Fitting a minibinder to an S1 motif protein

How does a small protein cover a surface where a tryptophan sits among glutamates, with a strand and a glycine-rich loop nearby? Burying nonpolar atoms usually pays, while pulling charges and backbone groups out of water is costly unless they find new partners. That is the problem posed by this site on an S1 motif domain-containing protein from Actinomycetes.

The target sequence, possibly one domain of the protein: MDVVVEVGGWEHECCGDAIERNQLVDVRCIRYVGPDGLLRLAESRHGGLDVPADQRIRGRVTEIRVVQAGGVTQAVLRVPSGQALRGFGDDDDGHLEDPWTGDVVPSATSEFLVTVRTSRR

The starting minibinder, 93 residues long: SPYKGKAALLLVKLQGLLEHIKENKEKFPPEYVERLIEGAKEVIKEFKEALDASEDDPERYKRLIAEAEEALEEFKELLKEVKKIKKEKKKKQ

Modelled complex:
């Protein structure tokens, strides 16, 4: 079963490790209802007050997409580390690459959609 | 039950980050804490707009505003501490 997890924003910029395609992950998530009325999963690293039961998502990363302006998404090879996204390390500027062409993908946000294939039946 | 809307989720993340940074002040530049302060102000604005729109459960939004304002004040105090640590490191160089 494939599950989409939102990764990025303040928590990832704080403390997030890079995520690559085919990586095995174990992500703690919080469920929320988006503006479209659909259930969404967001990575939560530090928890929070009055959070309902967390959902852990474990599996292999099969796809990563960056959220661009206007809500359109684009496939990328990886989520850069929070350190790279904040501009630390001149040798890793946090740039994004198209997984098929290798072309640089301009980043409009620090928000990513990470698809995880779980071992659920 | 899941959170309704992203602003409440963002408040939860801000509260978690507040506690994390308080335990790790030396690891964070003042500029990052300033970014979180601006984020908290935006979350407060969204909650106040929702309360004014008289959507549902005004007591919930009043509580959320109070919690977000408390977090904002704690971030402002945290910024002072982080700046002091940065200043002390610079003095020792």
């Amino acid at each position: 079963m494939d599950v989409v997890v939102e990764v990025g924003g303040w928590e990832h910029e704080c403390c997030g490790d890079a995520i690559e395609r085919n990586q095995l992950v174990d992500v703690r998530c919080i469920r929320y209802v988006g503006p479209d009325g659909l259930l969404r999963l967001a990575e939560s690293r530090h928890g929070g007050l009055d959070v309902p039961a967390d959902q852990r998502i474990r599996g292999r990363v099969t796809e990563i997409r960056v959220v661009q302006a206007g809500g359109v998404t684009q496939a990328v090879l990886r989520v850069p580390s929070g350190q790279a996204l904040r501009g630390f390390g001149d040798d890793d500027d946090g740039h994004l690459e198209d997984p098929w062409t290798g072309d640089v993908v301009p980043s409009a946000t620090s928000e990513f959609l990470v698809t995880v294939r779980t071992s659920r039946r | 039950s899941p959170y309704k809307g992203k602003a409440a989720l963002l408040l939860v993340k801000l509260q978690g980050l507040l506690e994390h940074i308080k335990e790790n002040k030396e690891k964070f530049p003042p500029e990052y804490v300033e970014r979180l302060i601006e984020g908290a102000k935006e979350v407060i604005k969204e909650f106040k707009e929702a309360l004014d729109a008289s959507e549902d459960d005004p007591e919930r939004y009043k509580r959320l505003i109070a919690e977000a304002e408390e977090a904002l004040e704690e971030f402002k105090e945290l910024l002072k501490e982080v700046k002091k640590i940065k200043k002390e490191k610079k003095k020792k160089q």

Every structure and every change in binding here is computed, not measured.

Initially, the binder's opening loop lies along the target's I30–V33 strand. Its first helix reaches from that strand to target W10, E11 and C14, where the second helix joins in. Each variant adds its swaps to the best design so far.

Following V12L/L17I, the complex shows impaired predicted binding. Both swaps sit in the first helix. Binder L12 reaches target G48 as well as G47, and I17 keeps the leucine's contacts with target W10, E11 and C14. Nearby, binder H20 trades target H46 for C14, while binder K27 and F28 pick up target R86. These contacts offer no clear explanation, and the starting design stays.

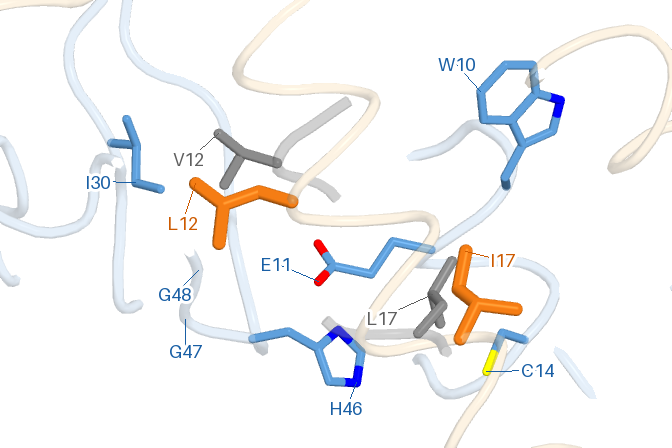
V12L/L17I beside target W10, E11, C14, G47 and G48, with old side chains gray, new ones orange and target residues blue. Only one of the repeated predictions is pictured each time, with dashes for its possible hydrogen bonds; the text follows the consensus of the predictions, so the two can differ.

Under K13R/G16K, the interface is expected to become much weaker. In the first helix, K13 had formed a salt bridge with target E11 and a hydrogen bond to the backbone of target E43, while binder G16 grazed target H46 and G47. The variant cannot be placed reliably on the target. Arginine's broad tip may fit poorly, or lysine may crowd the space that glycine left open.

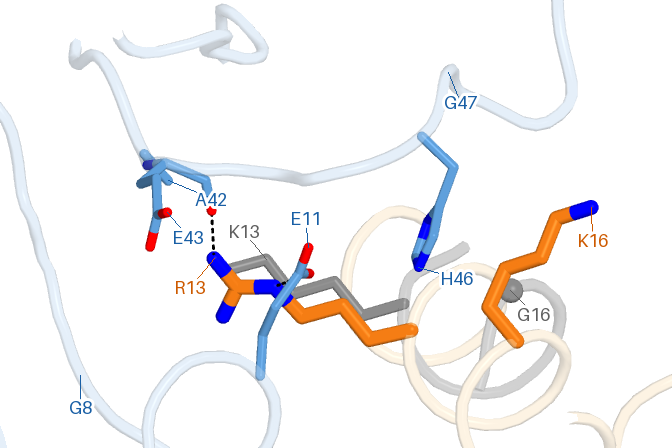
K13R/G16K with target E11, E43, H46 and G47.

When L9I/Y32F is introduced, predicted binding improves. In the first helix, I9 rests against target I30 and Y32, as leucine did. The binder's own Y32, in the second helix, had touched target C14 and hydrogen-bonded to the backbone of W10. Phenylalanine gives up that bond but lies against target E13, C14 and R86, perhaps because the ring settles more freely without its hydroxyl. Either swap could be responsible, and both are carried forward.

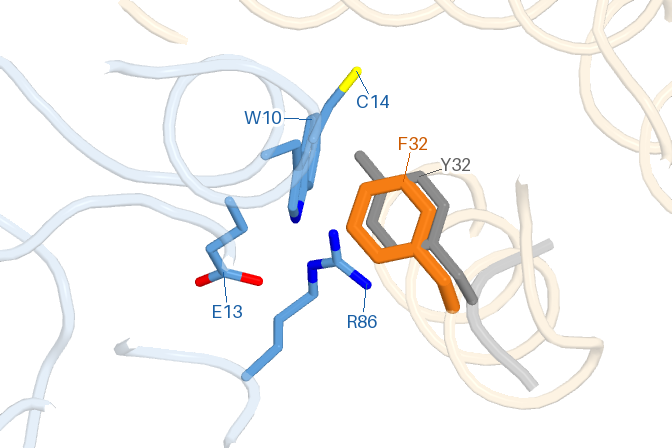
Binder Y32F among target W10, E13, C14 and R86.

Modeling suggests that, upon Y3F/K13S, the binder loses a great deal of affinity. In the opening loop, Y3 had touched target I30, Y32, V51 and A53 and made backbone hydrogen bonds with R31 and V33. F3 keeps only V51 and the V33 bond. Binder S13 hydrogen-bonds to target E11, but this short, neutral side chain loses the salt bridge and the bond to target E43. Both losses plausibly contribute.

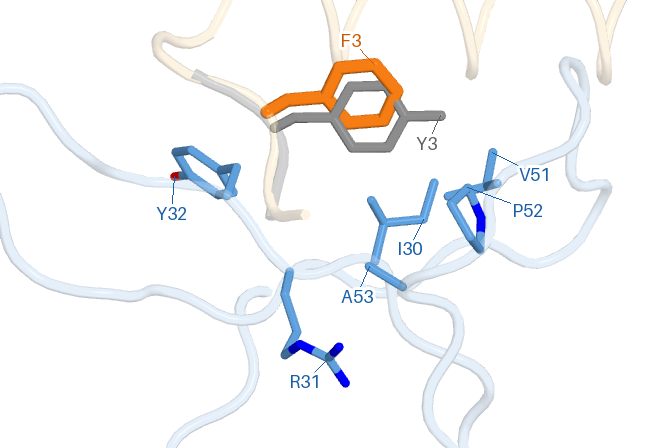
Y3F alongside target I30, R31, Y32, V51 and A53.

Following G5I/H20S, computed binding is severely impaired. Binder G5, in the opening loop, had made a backbone hydrogen bond with target V33, whereas isoleucine merely brushes target Y32 and V51. In the first helix, S20 loses histidine's contact with target H46. The whole binder shifts, its P2 leaving target R31, Y32 and V33 as residues 27 to 29 meet target R86 and F88. Glycine may allow a loop shape that isoleucine resists.

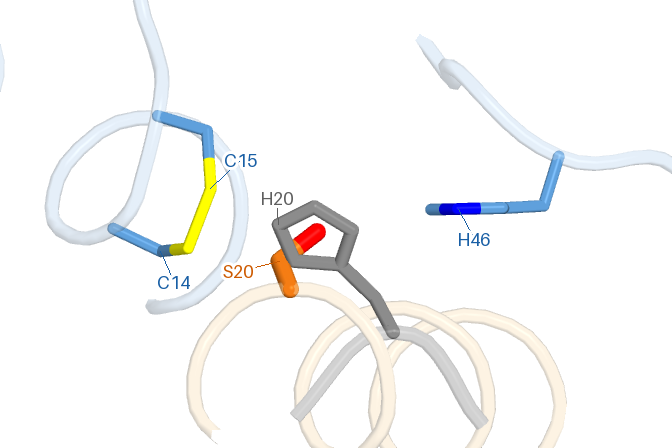
H20S near target C14, C15 and H46.

Under L17F/F32K, the modeled interface becomes far weaker. Binder F17 retains target W10 and E11 but exchanges C14 for C15 and H46. K32 finds no lasting partner where the ring had met target E13, C14 and R86. Binder R35 also loses its salt bridge with target E13 and ends up close to target R86, so disturbed packing may be compounded by repulsion between positive charges.

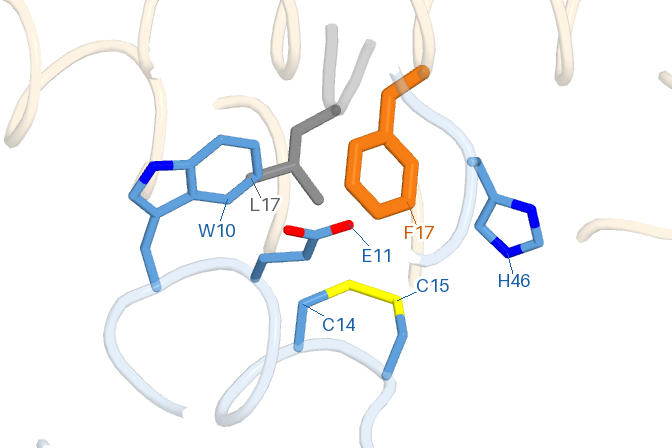
L17F with target W10, E11, C14, C15 and H46.

When I9D/L14M enters the best design so far, predicted binding declines sharply. Both positions are in the first helix, where I9 had covered target I30 and Y32, and L14 had leaned on target W10. No dependable arrangement emerges for the variant, so its contacts are unknown. Burying aspartate's charge against a nonpolar patch is a likely cost, although methionine cannot be cleared.

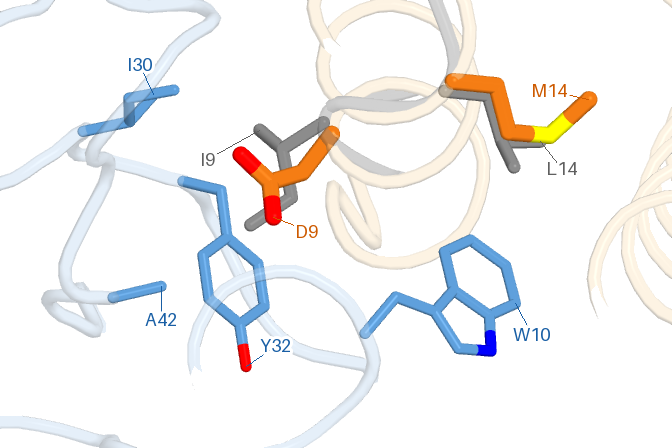
I9D/L14M laid onto the earlier design's pose, with target W10, I30, Y32 and A42.

Modeling suggests that K4S/F28V costs the binder much of its affinity. K4, in the opening loop, had only skimmed target V33, while F28, in the loop after the first helix, had rested on target C14. Neither replacement holds a contact. Binder F32 also trades target E13 and R86 for W10, and binder V12 leaves target G47. The ring at 28 may help position its neighbors as well as touch the target.

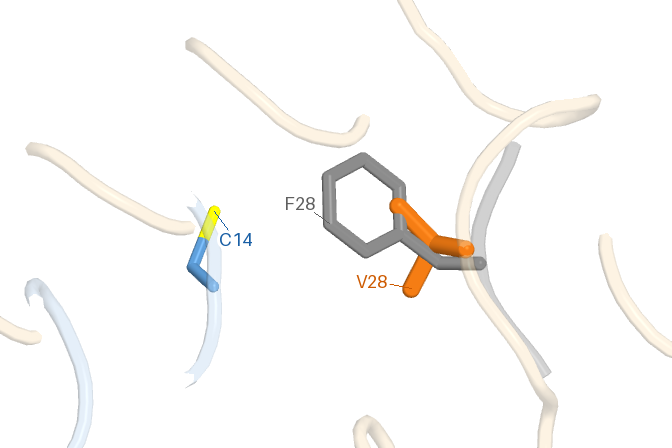
F28V beside target C14.

Following L10R/R35K, the complex shows improved predicted binding. In the first helix, R10 lies against target W10, as leucine did. In the second, K35 preserves arginine's salt bridge with target E13 and adds a contact with W10. Long, positive side chains may suit a tryptophan flanked by acids, offering hydrocarbon to the ring and charge to its surroundings. Their separate effects are unknown, and both swaps join the best design so far.

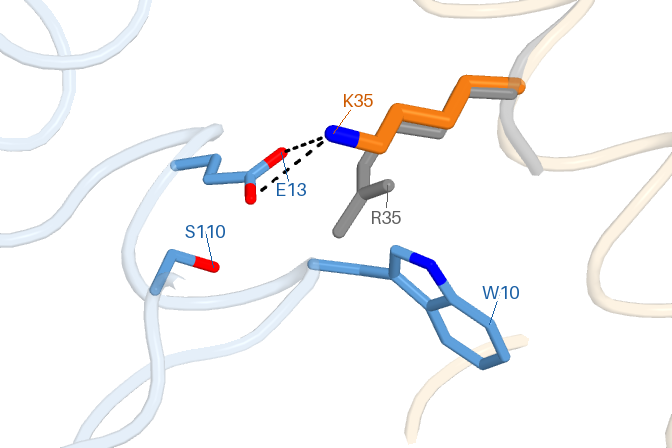
R35K with target W10, E13 and S110.

Under L14Y/L36I, the interface is expected to weaken greatly. These leucines approach target W10 from the first and second helices. Y14 still meets it, but I36 hardly reaches it, and binder L17 loses target E11. A bulkier ring and a differently branched side chain probably upset the fit around the tryptophan.

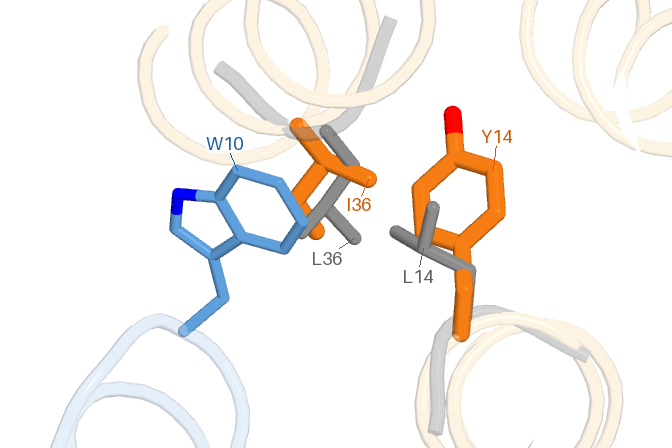
L14Y/L36I around target W10.

When Y3F/L14Y is introduced, computed binding declines steeply. Binder Y14 again keeps the contact with target W10. F3 holds on to target I30, V51 and V33, but loses target Y32 and the backbone bond to R31, which also parts from binder P2. A loosened opening loop is a plausible cause, though tyrosine at 14 may share the blame.

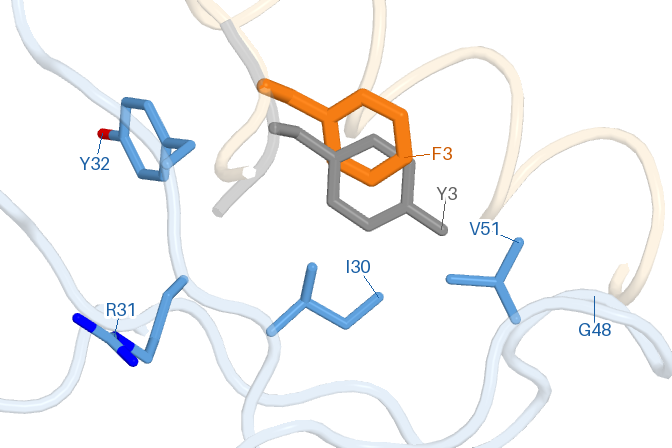
Y3F with target I30, R31, Y32, G48 and V51.

Modeling suggests that, upon K13Q/E69K, the binder loses affinity. Q13 still touches target E11 and bonds to the backbone of E43, but lacks lysine's salt bridge and its contact with target S44. Binder position 69, in the third helix, makes no lasting target contact before or after. The missing charge at 13 is the simplest explanation, though the earlier arginine variant cautions that charge may not be enough.

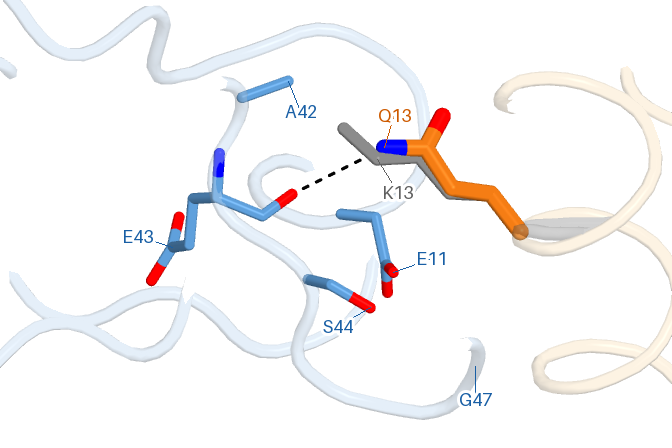
K13Q near target E11, E43 and S44.

Following L17V/L36I, predicted binding is heavily impaired. The shorter V17 keeps target E11 and C14 but no longer reaches W10, which binder I36 still touches. Binder V12 and H20 also lose target G47 and H46, respectively. A salt bridge appears between binder K6 and target E111, apparently too little to make up for the looser packing.

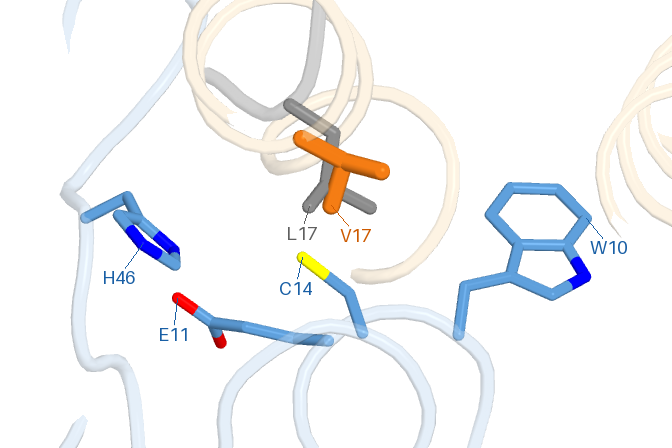
L17V among target W10, E11, C14 and H46.

Under P2L/V12S, the computed interface becomes much weaker. In the opening loop, L2 keeps proline's contacts with target R31, V33 and L39 but loses Y32. Binder S12 replaces valine's contact with target G47 with a hydrogen bond to the backbone of G48. Binder Y3 gains a bond to the backbone of target D50 and loses its backbone bond to R31. The new bonds may do little more than replace bonds to water, while proline's rigidity is gone.

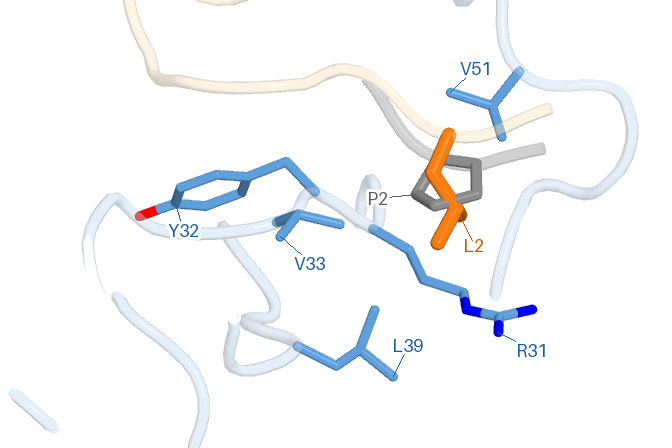
P2L beside target R31, Y32, V33 and L39.

When Y3P/K35F goes into the best design so far, predicted binding falls sharply. Proline has no backbone NH to donate, consistent with the lost bond to target R31. It keeps target V33 and V51 but gives up I30 and Y32. Binder F35 touches target W10 and E13, yet cannot form lysine's salt bridge. Each swap thus removes a polar link that may matter.

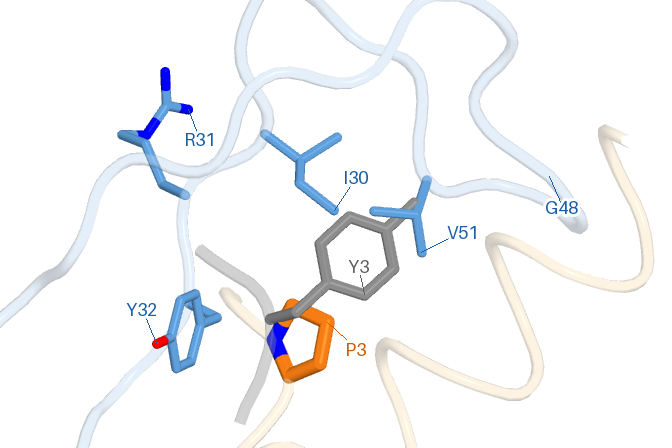
Y3P alongside target I30, R31, Y32 and V51.

Modeling suggests a large loss of affinity upon Y3F/P29A. Here F3 retains the backbone bonds to target R31 and V33 and the contact with I30, but loses target Y32 and V51. Binder P29, in the loop before the second helix, had lightly brushed target R86 and F88, and alanine makes no stable contact. Poorer ring packing or a floppier loop could contribute, though the contacts do not fully explain so large a drop.

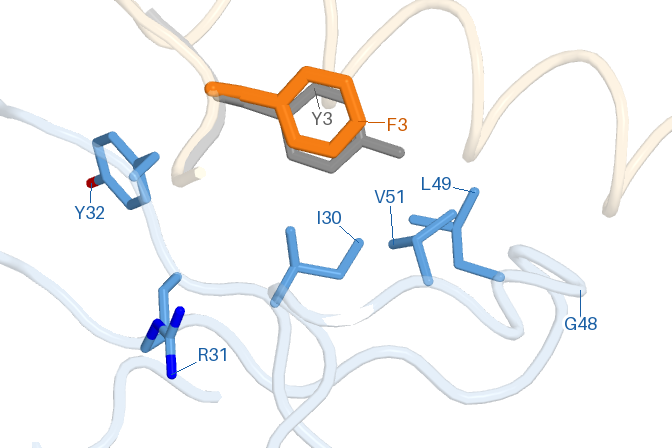
Y3F near target I30, R31, Y32, L49 and V51.

The best design overall carries L9I/L10R/Y32F/R35K and is predicted to bind far better than the start, with a confidently modeled interface.

Its sequence: SPYKGKAAIRLVKLQGLLEHIKENKEKFPPEFVEKLIEGAKEVIKEFKEALDASEDDPERYKRLIAEAEEALEEFKELLKEVKKIKKEKKKKQ

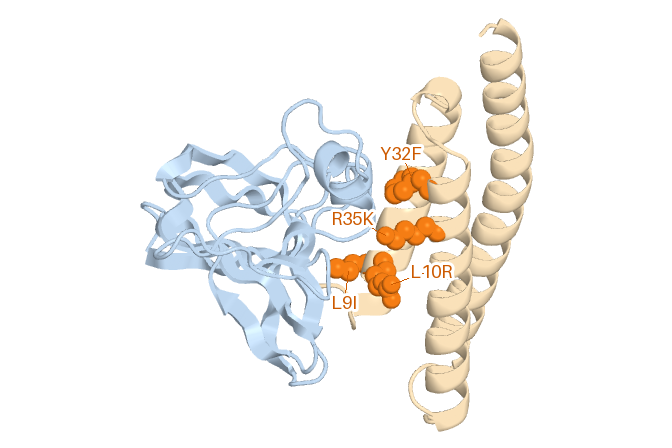
The whole final complex, with the target pale blue, the binder pale orange and side chains that differ from the start as orange spheres.

What does this target want from a binder? Because the swaps come in pairs, preferences at single positions remain inferences. Along the target's I30–V33 strand, the predictions favor a loop that pairs backbone to backbone, with the binder's rigid P2, aromatic Y3 and small G5, backed by nonpolar I9. Tyrosine seems to matter at 3, since every variant with phenylalanine there fares far worse.

Around target W10, they favor leucines at binder positions 14, 17 and 36, bordered by long, positive R10 and K35. Lysines at binder 13 and 35 answer target E11 and E13, respectively. Phenylalanines at binder 28 and 32 cover target C14, while binder V12, G16 and H20 face the loop holding target H46 and G47.

The predictions argue against putting charge at binder 9 or 32, removing it at 13 or 35, enlarging the glycines at 5 and 16, shrinking the ring at 28, or reshaping the leucines around the target's tryptophan.